# Nanobody design against a GINS family protein from Nitrosopumilaceae

The target was a protein from the archaeal family Nitrosopumilaceae, belonging to the GINS family of DNA replication proteins. The sequence used may represent only one domain.

Target sequence: MENIKELIEEINSRKPKDYEKMSIKEVSNELHKVMEFEQMIVKKIKLFEDDHQEPDLIKYAKMIYKKIIERETSLIQETYLKKIDSQYLNS

The binder was a nanobody (VHH), numbered here sequentially along its chain and not by an antibody scheme.

Starting nanobody: EVQLVESGGGLVQPGGSLRLSCVGSGRSLEDYVLGWYRQAPGQEPEFLARILLGGTLRYADSVKGRFTISRDLAKSTVYLQMDYLKPEDTAVYYCNAVDLREQERAWGQGTQVTVSS

Here is the predicted structure of the unmutated complex.
């Protein structure tokens, strides 16, 4: 990832996985992967900001990655809770 | 291991308001999905509200617009603000914490809410 524009393209191209087809353990692992992705984005945005890259694109990147992370983590968590509730009721 | 204790229940008239508190100890609440449930006698527990990791709020349709979940991590406390209470809101209210990594749940002992004239 060489610049802020390439980072923005990576963020915008991201799609949620089909978490309903995963096991409870796999869904939990996916949450960790999304958190690692968030950490990488935050780190790279800071590097580009300190390098004085295009300030308006930095602001835009900060806004969109938060939306993507919220969307993905919300889907993962709701899927996990649904699976746990199904196991509890069937036990 | 987190331990949860609810408080703030009581008797309130229809149309009134009540604020429930749930104090956690043992571990930081930051790492849990936090929620409120209620159970009336002879009924299954009913989901009311939750705060996901990251802060997103979710509500059951039955309480949307009347109940508000919030948290204060510095006080290790989760709140449920209940407005426009109805007799059918009468139940024992429980707070809940879910650790997605350990696949574990913790429940409080519950607090009684009674809405009656």
């Amino acid at each position: 990832m060489e610049n802020i524009k390439e980072l923005i393209e990576e963020i915008n191209s991201r799609k949620p996985k089909d978490y309903e087809k995963m096991s409870i353990k796999e869904v939990s692992n996916e949450l960790h992967k999304v958190m690692e992705f968030e950490q990488m984005i935050v780190k790279k945005i800071k590097l580009f900001e300190d390098d004085h890259q295009e300030p308006d694109l930095i602001k835009y990147a900060k806004m969109i990655y938060k939306k993507i992370i919220e969307r993905e983590t919300s889907l993962i968590q709701e899927t996990y809770l649904k699976k746990i509730d199904s196991q509890y009721l069937n036990s | 291991e987190v331990q949860l204790v609810e408080s703030g229940g009581g008797l309130v008239q229809p149309g009134g308001s009540l604020r429930l508190s749930c104090v956690g100890s043992g571990r930081s609440l930051e790492d849990y999905v936090l929620g409120w449930y209620r159970q009336a006698p002879g009924q299954e527990p009913e989901f009311l509200a939750r705060i996901l990791l990251g802060g997103t709020l979710r509500y059951a349709d039955s309480v949307k617009g009347r109940f508000t979940i919030s948290r204060d991590l510095a006080k290790s406390t989760v709140y449920l603000q209940m407005d426009y209470l109805k007799p059918e809101d009468t139940a024992v209210y429980y707070c809940n914490a879910v650790d997605l990594r350990e696949q574990e749940r913790a429940w409080g002992q519950g607090t009684q809410v009674t809405v009656s004239s």

The site was helical and drew on two stretches of the target, Ile24 to Met35 and Glu70 to Leu89. In the starting complex, the nanobody's CDR3 loop reached both stretches, while CDR1 and CDR2 met the second. All structures and binding outcomes below were computed predictions, not measurements. Each mutant was built from, and compared with, the best design up to that point, called the reference.

## CDR3 and the helix carrying His32

The first mutant combined Thr56 to Val, Asp99 to Asn and Arg101 to Leu in the binder, and was expected to raise affinity for the target. Arg101 had touched only the target's His32. Leu101 packed against Leu31, His32 and Met35, and hydrogen-bonded to His32 through the backbone. Val56 replaced a hydrogen bond to the target's Glu70 with packing, Asn99 made no lasting contact, and the binder's Arg105 lost its salt bridge to Asp85. Better cover of the hydrophobic patch plausibly helped, but no substitution was tested alone. All three were carried forward as the new reference.

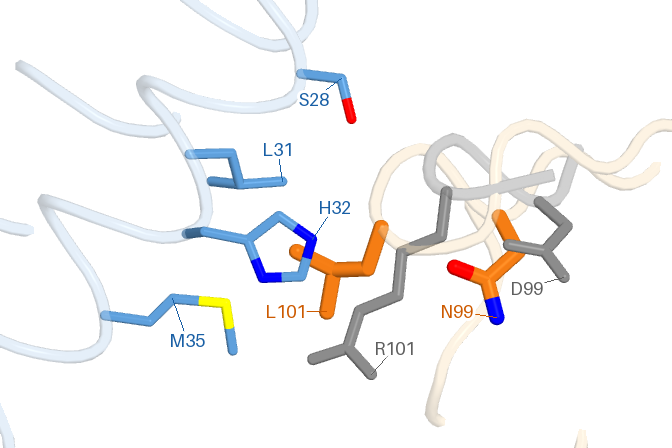
Arg101 to Leu and Asp99 to Asn near the target's Ser28, Leu31, His32 and Met35, with old side chains in gray, new ones in orange and target residues in blue. Only one of the repeated predictions is pictured each time, with dashes for its possible hydrogen bonds; the text goes by what most predictions agree on, which may be fewer bonds.

With Leu101 to Phe, the binder was predicted to track the reference closely. The ring packed on the same three target residues, although the backbone hydrogen bond to His32 and two packing contacts elsewhere disappeared. The patch seemed to accept a larger hydrophobic group without rewarding it, and Leu101 stayed.

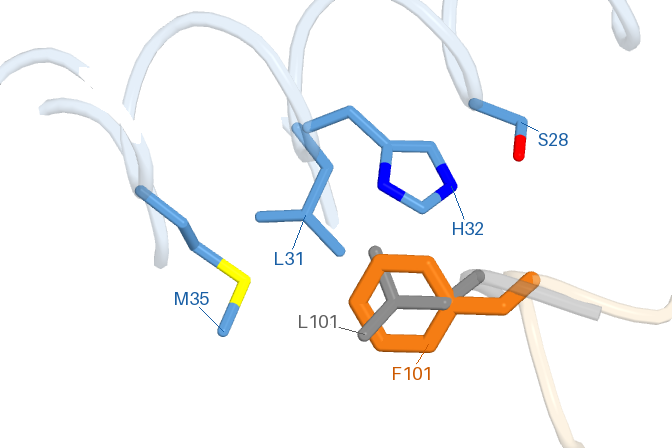
Leu101 to Phe beside the target's Leu31, His32 and Met35.

The Leu101 to Pro substitution compromised predicted affinity. Proline only grazed the target's Ser28, giving up all of leucine's packing and the bond to His32. The return of the salt bridge between the binder's Arg105 and Asp85 did not compensate. Proline's short ring probably could not reach the patch that leucine and phenylalanine both covered.

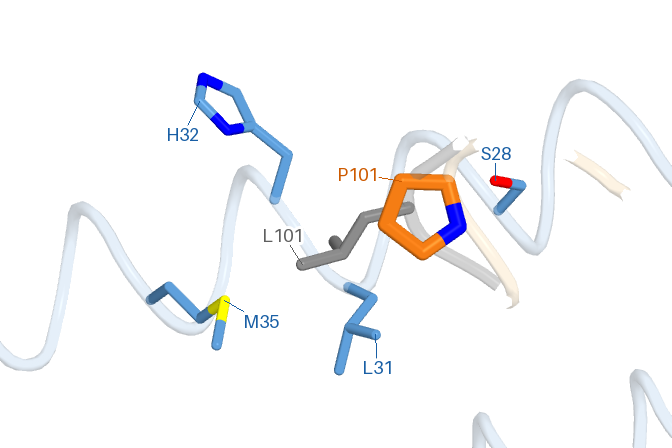
Leu101 to Pro with the target's Ser28, Leu31, His32 and Met35.

## CDR3 between Ser28 and Tyr80

Modelling placed Leu100 to Phe below the reference. Leu100 sat between the two target stretches, packing on Leu31, Gln77 and Tyr80 and forming a backbone hydrogen bond to Ser28. Phenylalanine kept all of this and added Leu81, and the Arg105 salt bridge returned. However, the binder's Val33 lost Leu81 and its framework residue Tyr37 lost Asp85. The extra bulk may have shifted the neighbouring parts of the interface.

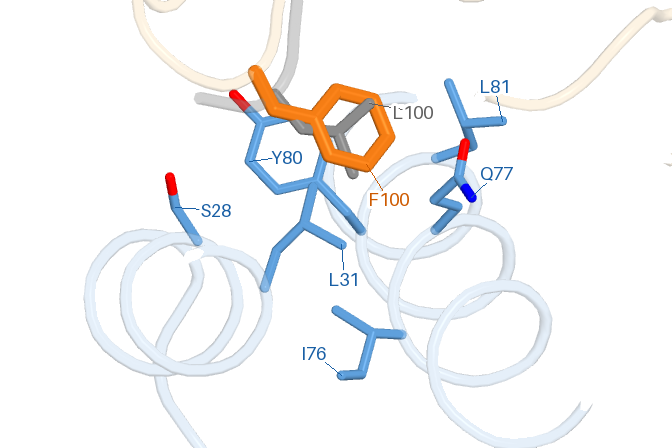
Leu100 to Phe among the target's Ser28, Leu31, Gln77, Tyr80 and Leu81.

Arg58 to Ala, Leu100 to Ser and Gln103 to Tyr together were expected to lower affinity sharply. No reliable complex emerged, so the new contacts were unknown. The mutant removed both the CDR2 arginine that paired with the target's Glu78 and the hydrophobic side chain between the helices, while putting a large ring where Gln103 had met Ser28. The blame could not be divided among them.

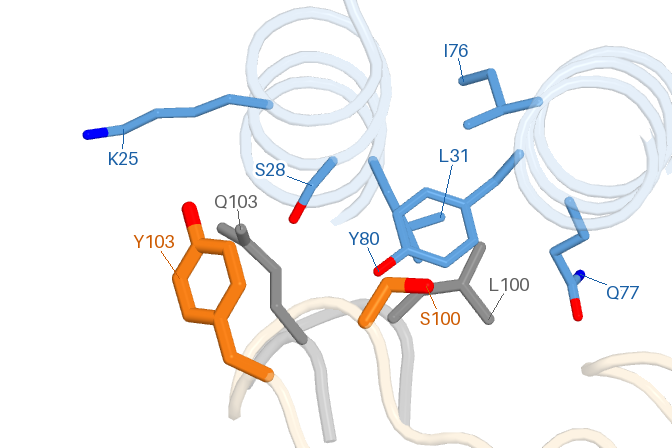
Leu100 to Ser and Gln103 to Tyr, overlaid on the reference pose, near the target's Lys25, Ser28, Leu31, Gln77 and Tyr80.

A binder carrying Gln103 to Glu was predicted to keep pace with the reference. Glutamine had packed on the target's Ser28, whereas glutamate only brushed Lys25, Ser28 and Tyr80 and formed no salt bridge with the lysine. The original contact apparently mattered little, and the substitution was not adopted.

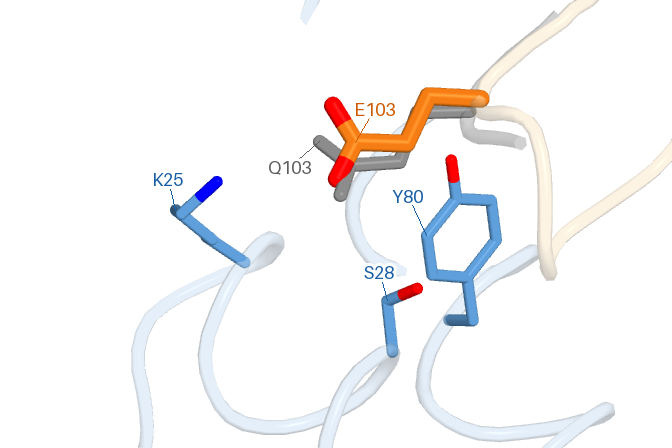
Gln103 to Glu near the target's Lys25, Ser28 and Tyr80.

Gln103 to Asp weakened predicted binding. Aspartate traded the Ser28 contact for a hydrogen bond to the target's Tyr80, and the binder's Leu52 lost its packing on Glu78. Since glutamate was tolerated, charge alone was an unlikely cause. The shorter side chain may have held that charge less comfortably, though the contacts did not settle the question.

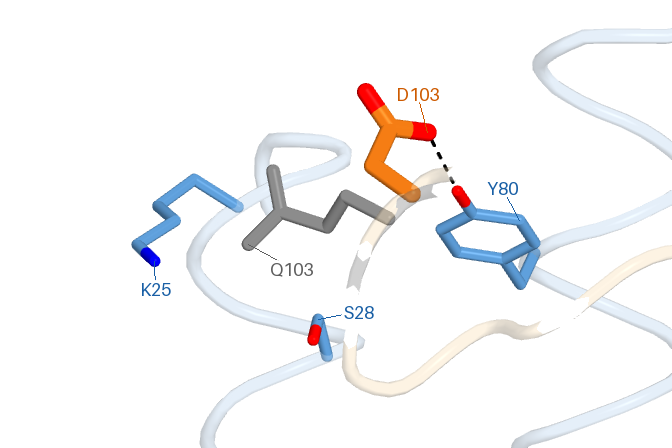
Gln103 to Asp near the target's Lys25, Ser28 and Tyr80.

Leu100 to Pro came out above the reference in predicted affinity. Proline kept the backbone hydrogen bond to the target's Ser28 and the packing on Leu31 and Tyr80, but let go of Gln77. The binder's Gln103 gained Tyr80, while Leu52 lost Glu78. With no obvious net gain in contact, a possible explanation was that the compact ring fitted the space and stiffened the loop in its binding shape. This mutant became the reference.

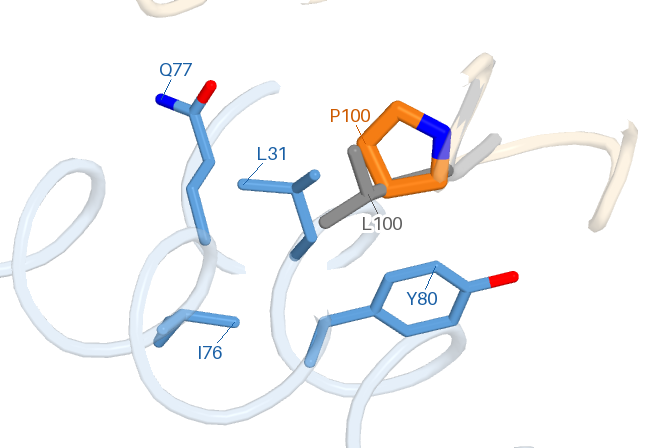
Leu100 to Pro among the target's Leu31, Ile76, Gln77 and Tyr80.

Combining Arg58 to Tyr, Pro100 to Phe and Arg105 to Ser was expected to cause a large loss of affinity. The complex could not be modelled with confidence. In the reference, Arg58 paired with the target's Glu78, and Arg105 paired with Asp85 while packing on Ile84 and hydrogen-bonding to its backbone. Serine could hardly span that distance, and phenylalanine at 100 had already fared poorly, so several causes were possible.

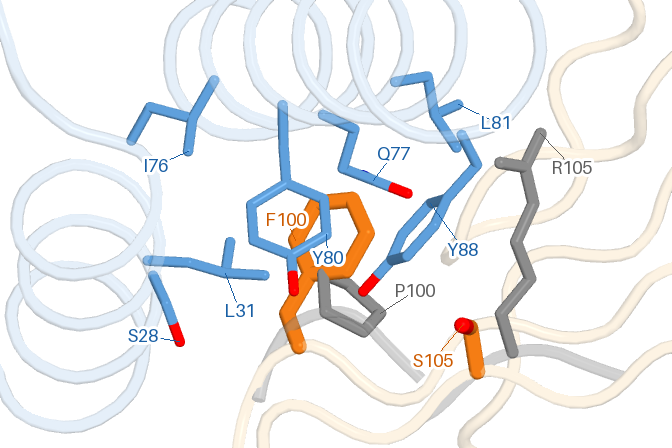
Pro100 to Phe and Arg105 to Ser with the target's Ser28, Leu31, Gln77, Tyr80, Leu81 and Tyr88.

## CDR2 and the surface around Leu81

With Leu52 to Ile in CDR2, the binder was predicted to underperform the reference. Both isomers packed on the target's Ser74 and Gln77. Elsewhere, the binder's Arg50 gained a salt bridge to Glu78 and Arg105 lost its hydrogen bond to the Ile84 backbone. Branching closer to the main chain may have altered how the nanobody sat, but the local contacts showed no cause.

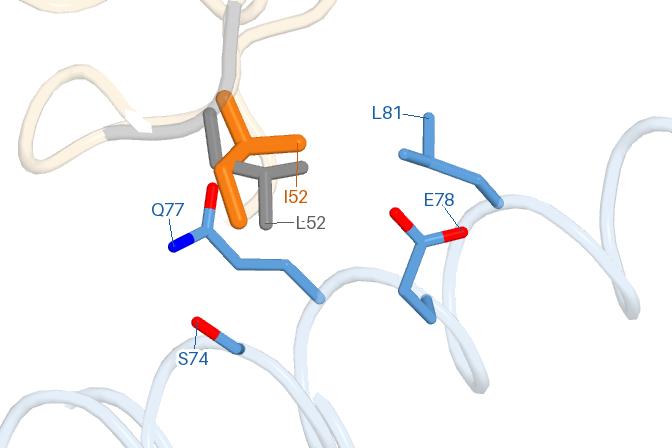
Leu52 to Ile beside the target's Ser74, Gln77, Glu78 and Leu81.

The mutant with Val33 to Ile, Val98 to Pro and Asn99 to Ala severely compromised predicted affinity. Ile33, in CDR1, kept the target's Leu81 and added Gln77. Val98 had packed on Tyr80, Leu81 and Ile84, but proline missed Tyr80, as did the binder's Gln103. Position 99 remained marginal. Proline may have distorted the base of CDR3, although its effect was not isolated.

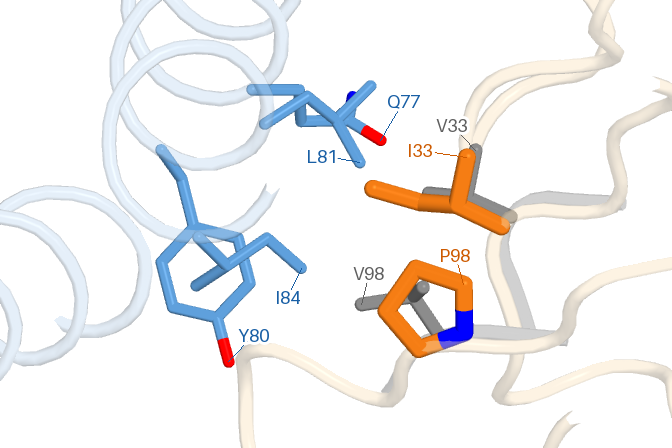
Val98 to Pro and Val33 to Ile against the target's Gln77, Tyr80, Leu81 and Ile84.

The calculations put Gln103 to Gly level with the reference. Removing the side chain gave up packing on the target's Ser28 and left only slight contact with Tyr80, while the binder's Leu101 gained a backbone hydrogen bond to Ser28. As with glutamate, the result suggested that glutamine's packing was dispensable. The reference was unchanged.

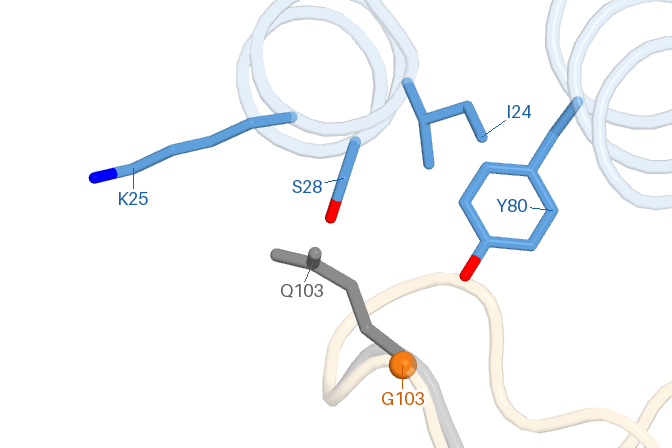
Gln103 to Gly near the target's Ile24, Lys25, Ser28 and Tyr80.

Val56 to Thr, Arg58 to Thr and Leu101 to Arg were together expected to reduce affinity greatly. Two of these restored starting residues. Thr56 again hydrogen-bonded to the target's Glu70, and Thr58 replaced the Glu78 salt bridge with a hydrogen bond, while the binder's Arg50 and Leu52 gained contacts with Glu78. Arg101 kept all of leucine's contacts, so lost packing did not explain the drop. Placing a charge against Leu31 and Met35 may have been costly, but this was not tested separately.

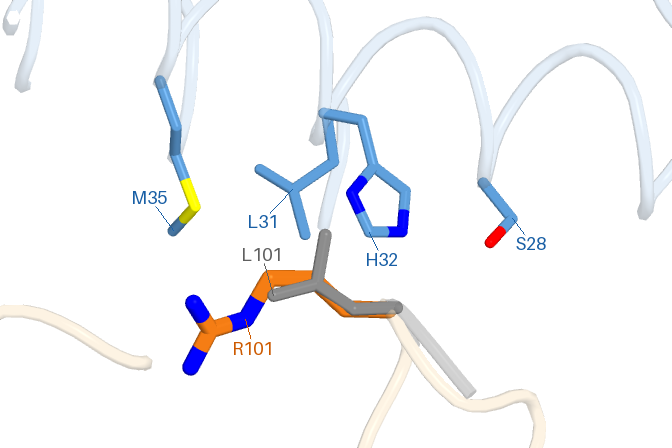
Leu101 to Arg beside the target's Ser28, Leu31, His32 and Met35.

With Leu52 to Asp, the binder was predicted to fall far short of the reference. This substitution alone left the model without a dependable binding position. Leucine had covered the target's Ser74 and Gln77, close to Glu78. A short, charged side chain would probably lose that packing and be poorly hydrated there, with possible repulsion from the glutamate.

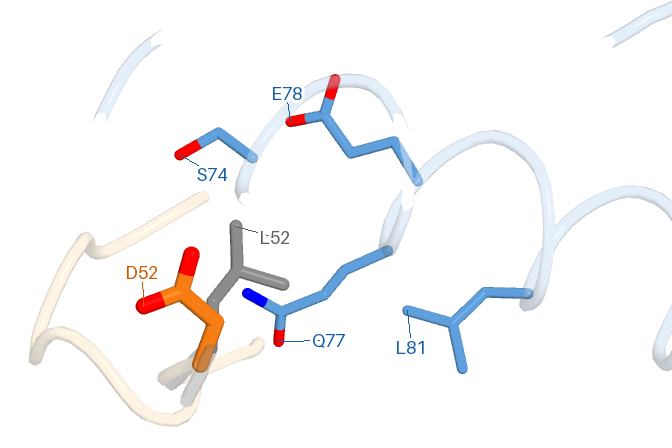
Leu52 to Asp, overlaid on the reference pose, beside the target's Ser74, Gln77, Glu78 and Leu81.

Val98 to Leu sharply reduced predicted affinity. Leucine still packed on the target's Tyr80 and Leu81 but lost Ile84, and the binder's Arg105 lost its hydrogen bond to that residue's backbone. Both side chains were hydrophobic, which pointed to shape as the cause. Valine bridged all three target residues, something neither leucine nor proline managed.

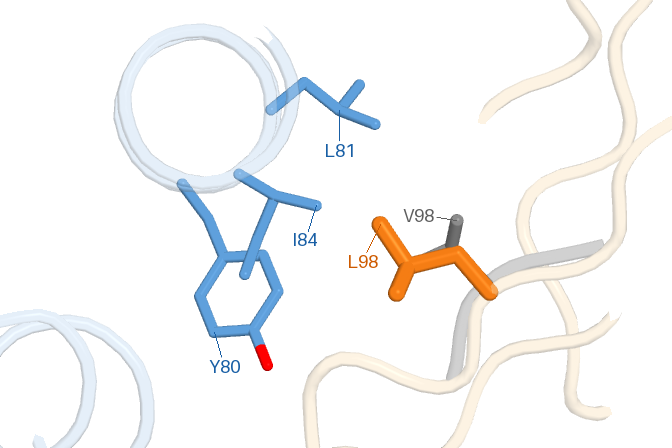
Val98 to Leu against the target's Tyr80, Leu81 and Ile84.

## The flanks of the site, toward Glu78 and Asp85

Leu52 to Asn, Gln103 to Leu and Arg105 to Lys were jointly modelled far below the reference. Asn52 hydrogen-bonded to the target's Ser74 and still packed on Gln77, while Leu103 kept Tyr80 but not Ser28. Despite its positive charge, Lys105 made neither of arginine's polar interactions and only skimmed Ile84 and Tyr88. The binder's Val33 also lost Leu81, though Arg50 gained a salt bridge to Glu78. The changes at 52 and 105 were the likelier causes, but neither was isolated.

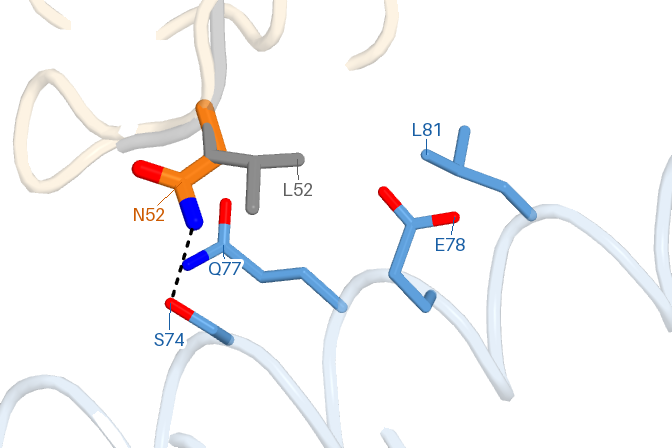
Leu52 to Asn beside the target's Ser74, Gln77, Glu78 and Leu81.

Arg58 to Glu was expected to leave affinity intact. The salt bridge to the target's Glu78 gave way to packing between two like charges, a cost that surrounding water may have softened. The bridge therefore seemed to contribute little, and its loss was unlikely by itself to explain the earlier triple mutants involving position 58. Arg58 was nevertheless retained.

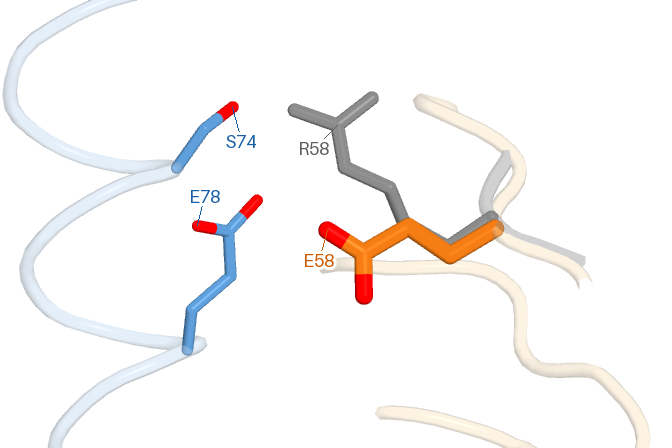
Arg58 to Glu near the target's Ser74 and Glu78.

With Pro100 to Trp, Leu101 to Tyr and Arg105 to Phe, the binder was predicted to trail the reference by a wide margin. No credible complex was obtained. Tryptophan probably crowded the space by the target's Leu31 and Tyr80, and phenylalanine could not replace the salt bridge to Asp85. Tyr101 resembled the tolerated Phe101, but its own effect remained unknown.

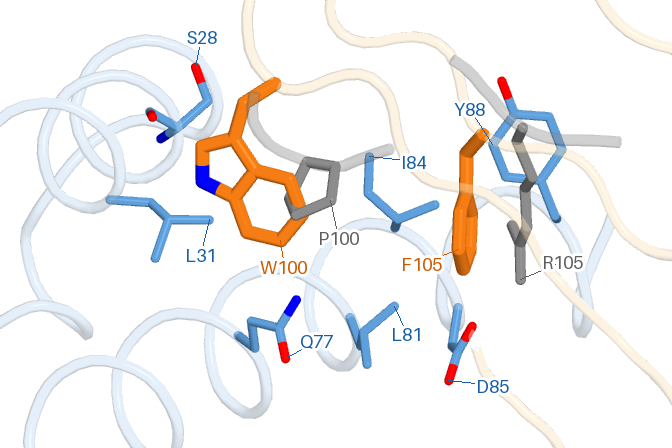
Pro100 to Trp and Arg105 to Phe with the target's Ser28, Leu31, Gln77, Leu81, Ile84, Asp85 and Tyr88.

The combination of Leu52 to Ser, Leu53 to Tyr and Gln103 to Arg heavily compromised predicted affinity. Its position on the target was too uncertain to interpret. It replaced both CDR2 leucines that had packed on the target's Gln77 and introduced a positive charge near Lys25. The result was consistent with the sensitivity of position 52, without proving it responsible.

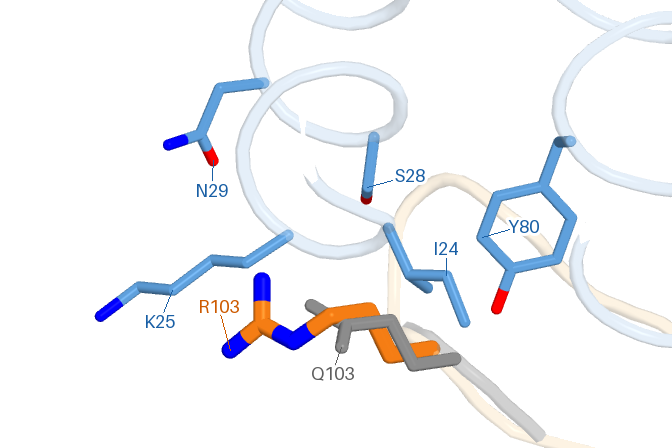
Gln103 to Arg near the target's Ile24, Lys25, Ser28, Asn29 and Tyr80.

## The interface as a whole

The best design carried Thr56 to Val, Asp99 to Asn, Leu100 to Pro and Arg101 to Leu. It was predicted to bind far better than the starting nanobody, with moderate confidence in the modelled interface.

Final nanobody: EVQLVESGGGLVQPGGSLRLSCVGSGRSLEDYVLGWYRQAPGQEPEFLARILLGGVLRYADSVKGRFTISRDLAKSTVYLQMDYLKPEDTAVYYCNAVNPLEQERAWGQGTQVTVSS

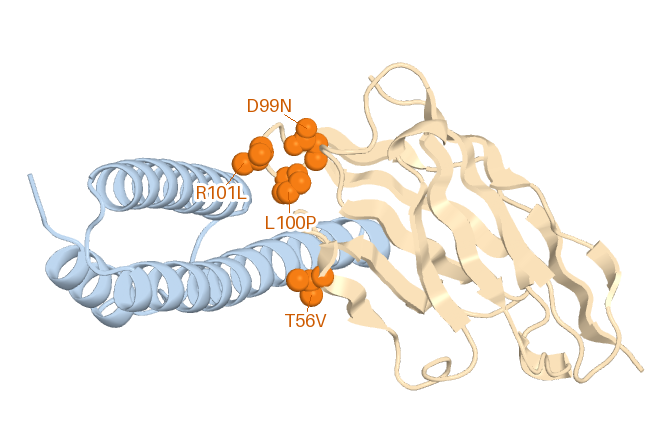
The final complex, with the target in pale blue, the binder in pale orange and the side chains that differ from the start as orange spheres.

The predictions favored closely fitted hydrophobic residues in the binder's CDR3: valine at 98 across the target's Tyr80, Leu81 and Ile84, proline at 100 against Leu31 and Tyr80, and leucine or phenylalanine at 101 over Leu31, His32 and Met35. In CDR2, they favored leucine at 52 against Ser74 and Gln77. The best model also used the binder's Val33 and Arg50 on Leu81, Leu53 on Gln77, Val56 on Glu70 and Pro45 on Leu89, and surrounded the target's Asp85 with Tyr37, Arg50 and Arg105. Arginine at 105 looked worth keeping, although it was only ever replaced alongside other changes.

Binder positions 58 and 103 were more forgiving, with glutamate tolerated at either and glycine at 103. The predictions argued against isoleucine or aspartate at 52, leucine at 98, aromatic bulk at 100, proline at 101 and aspartate at 103. Overall, they favored side chains shaped to their place on the helices over those that were simply larger or offered another hydrogen bond.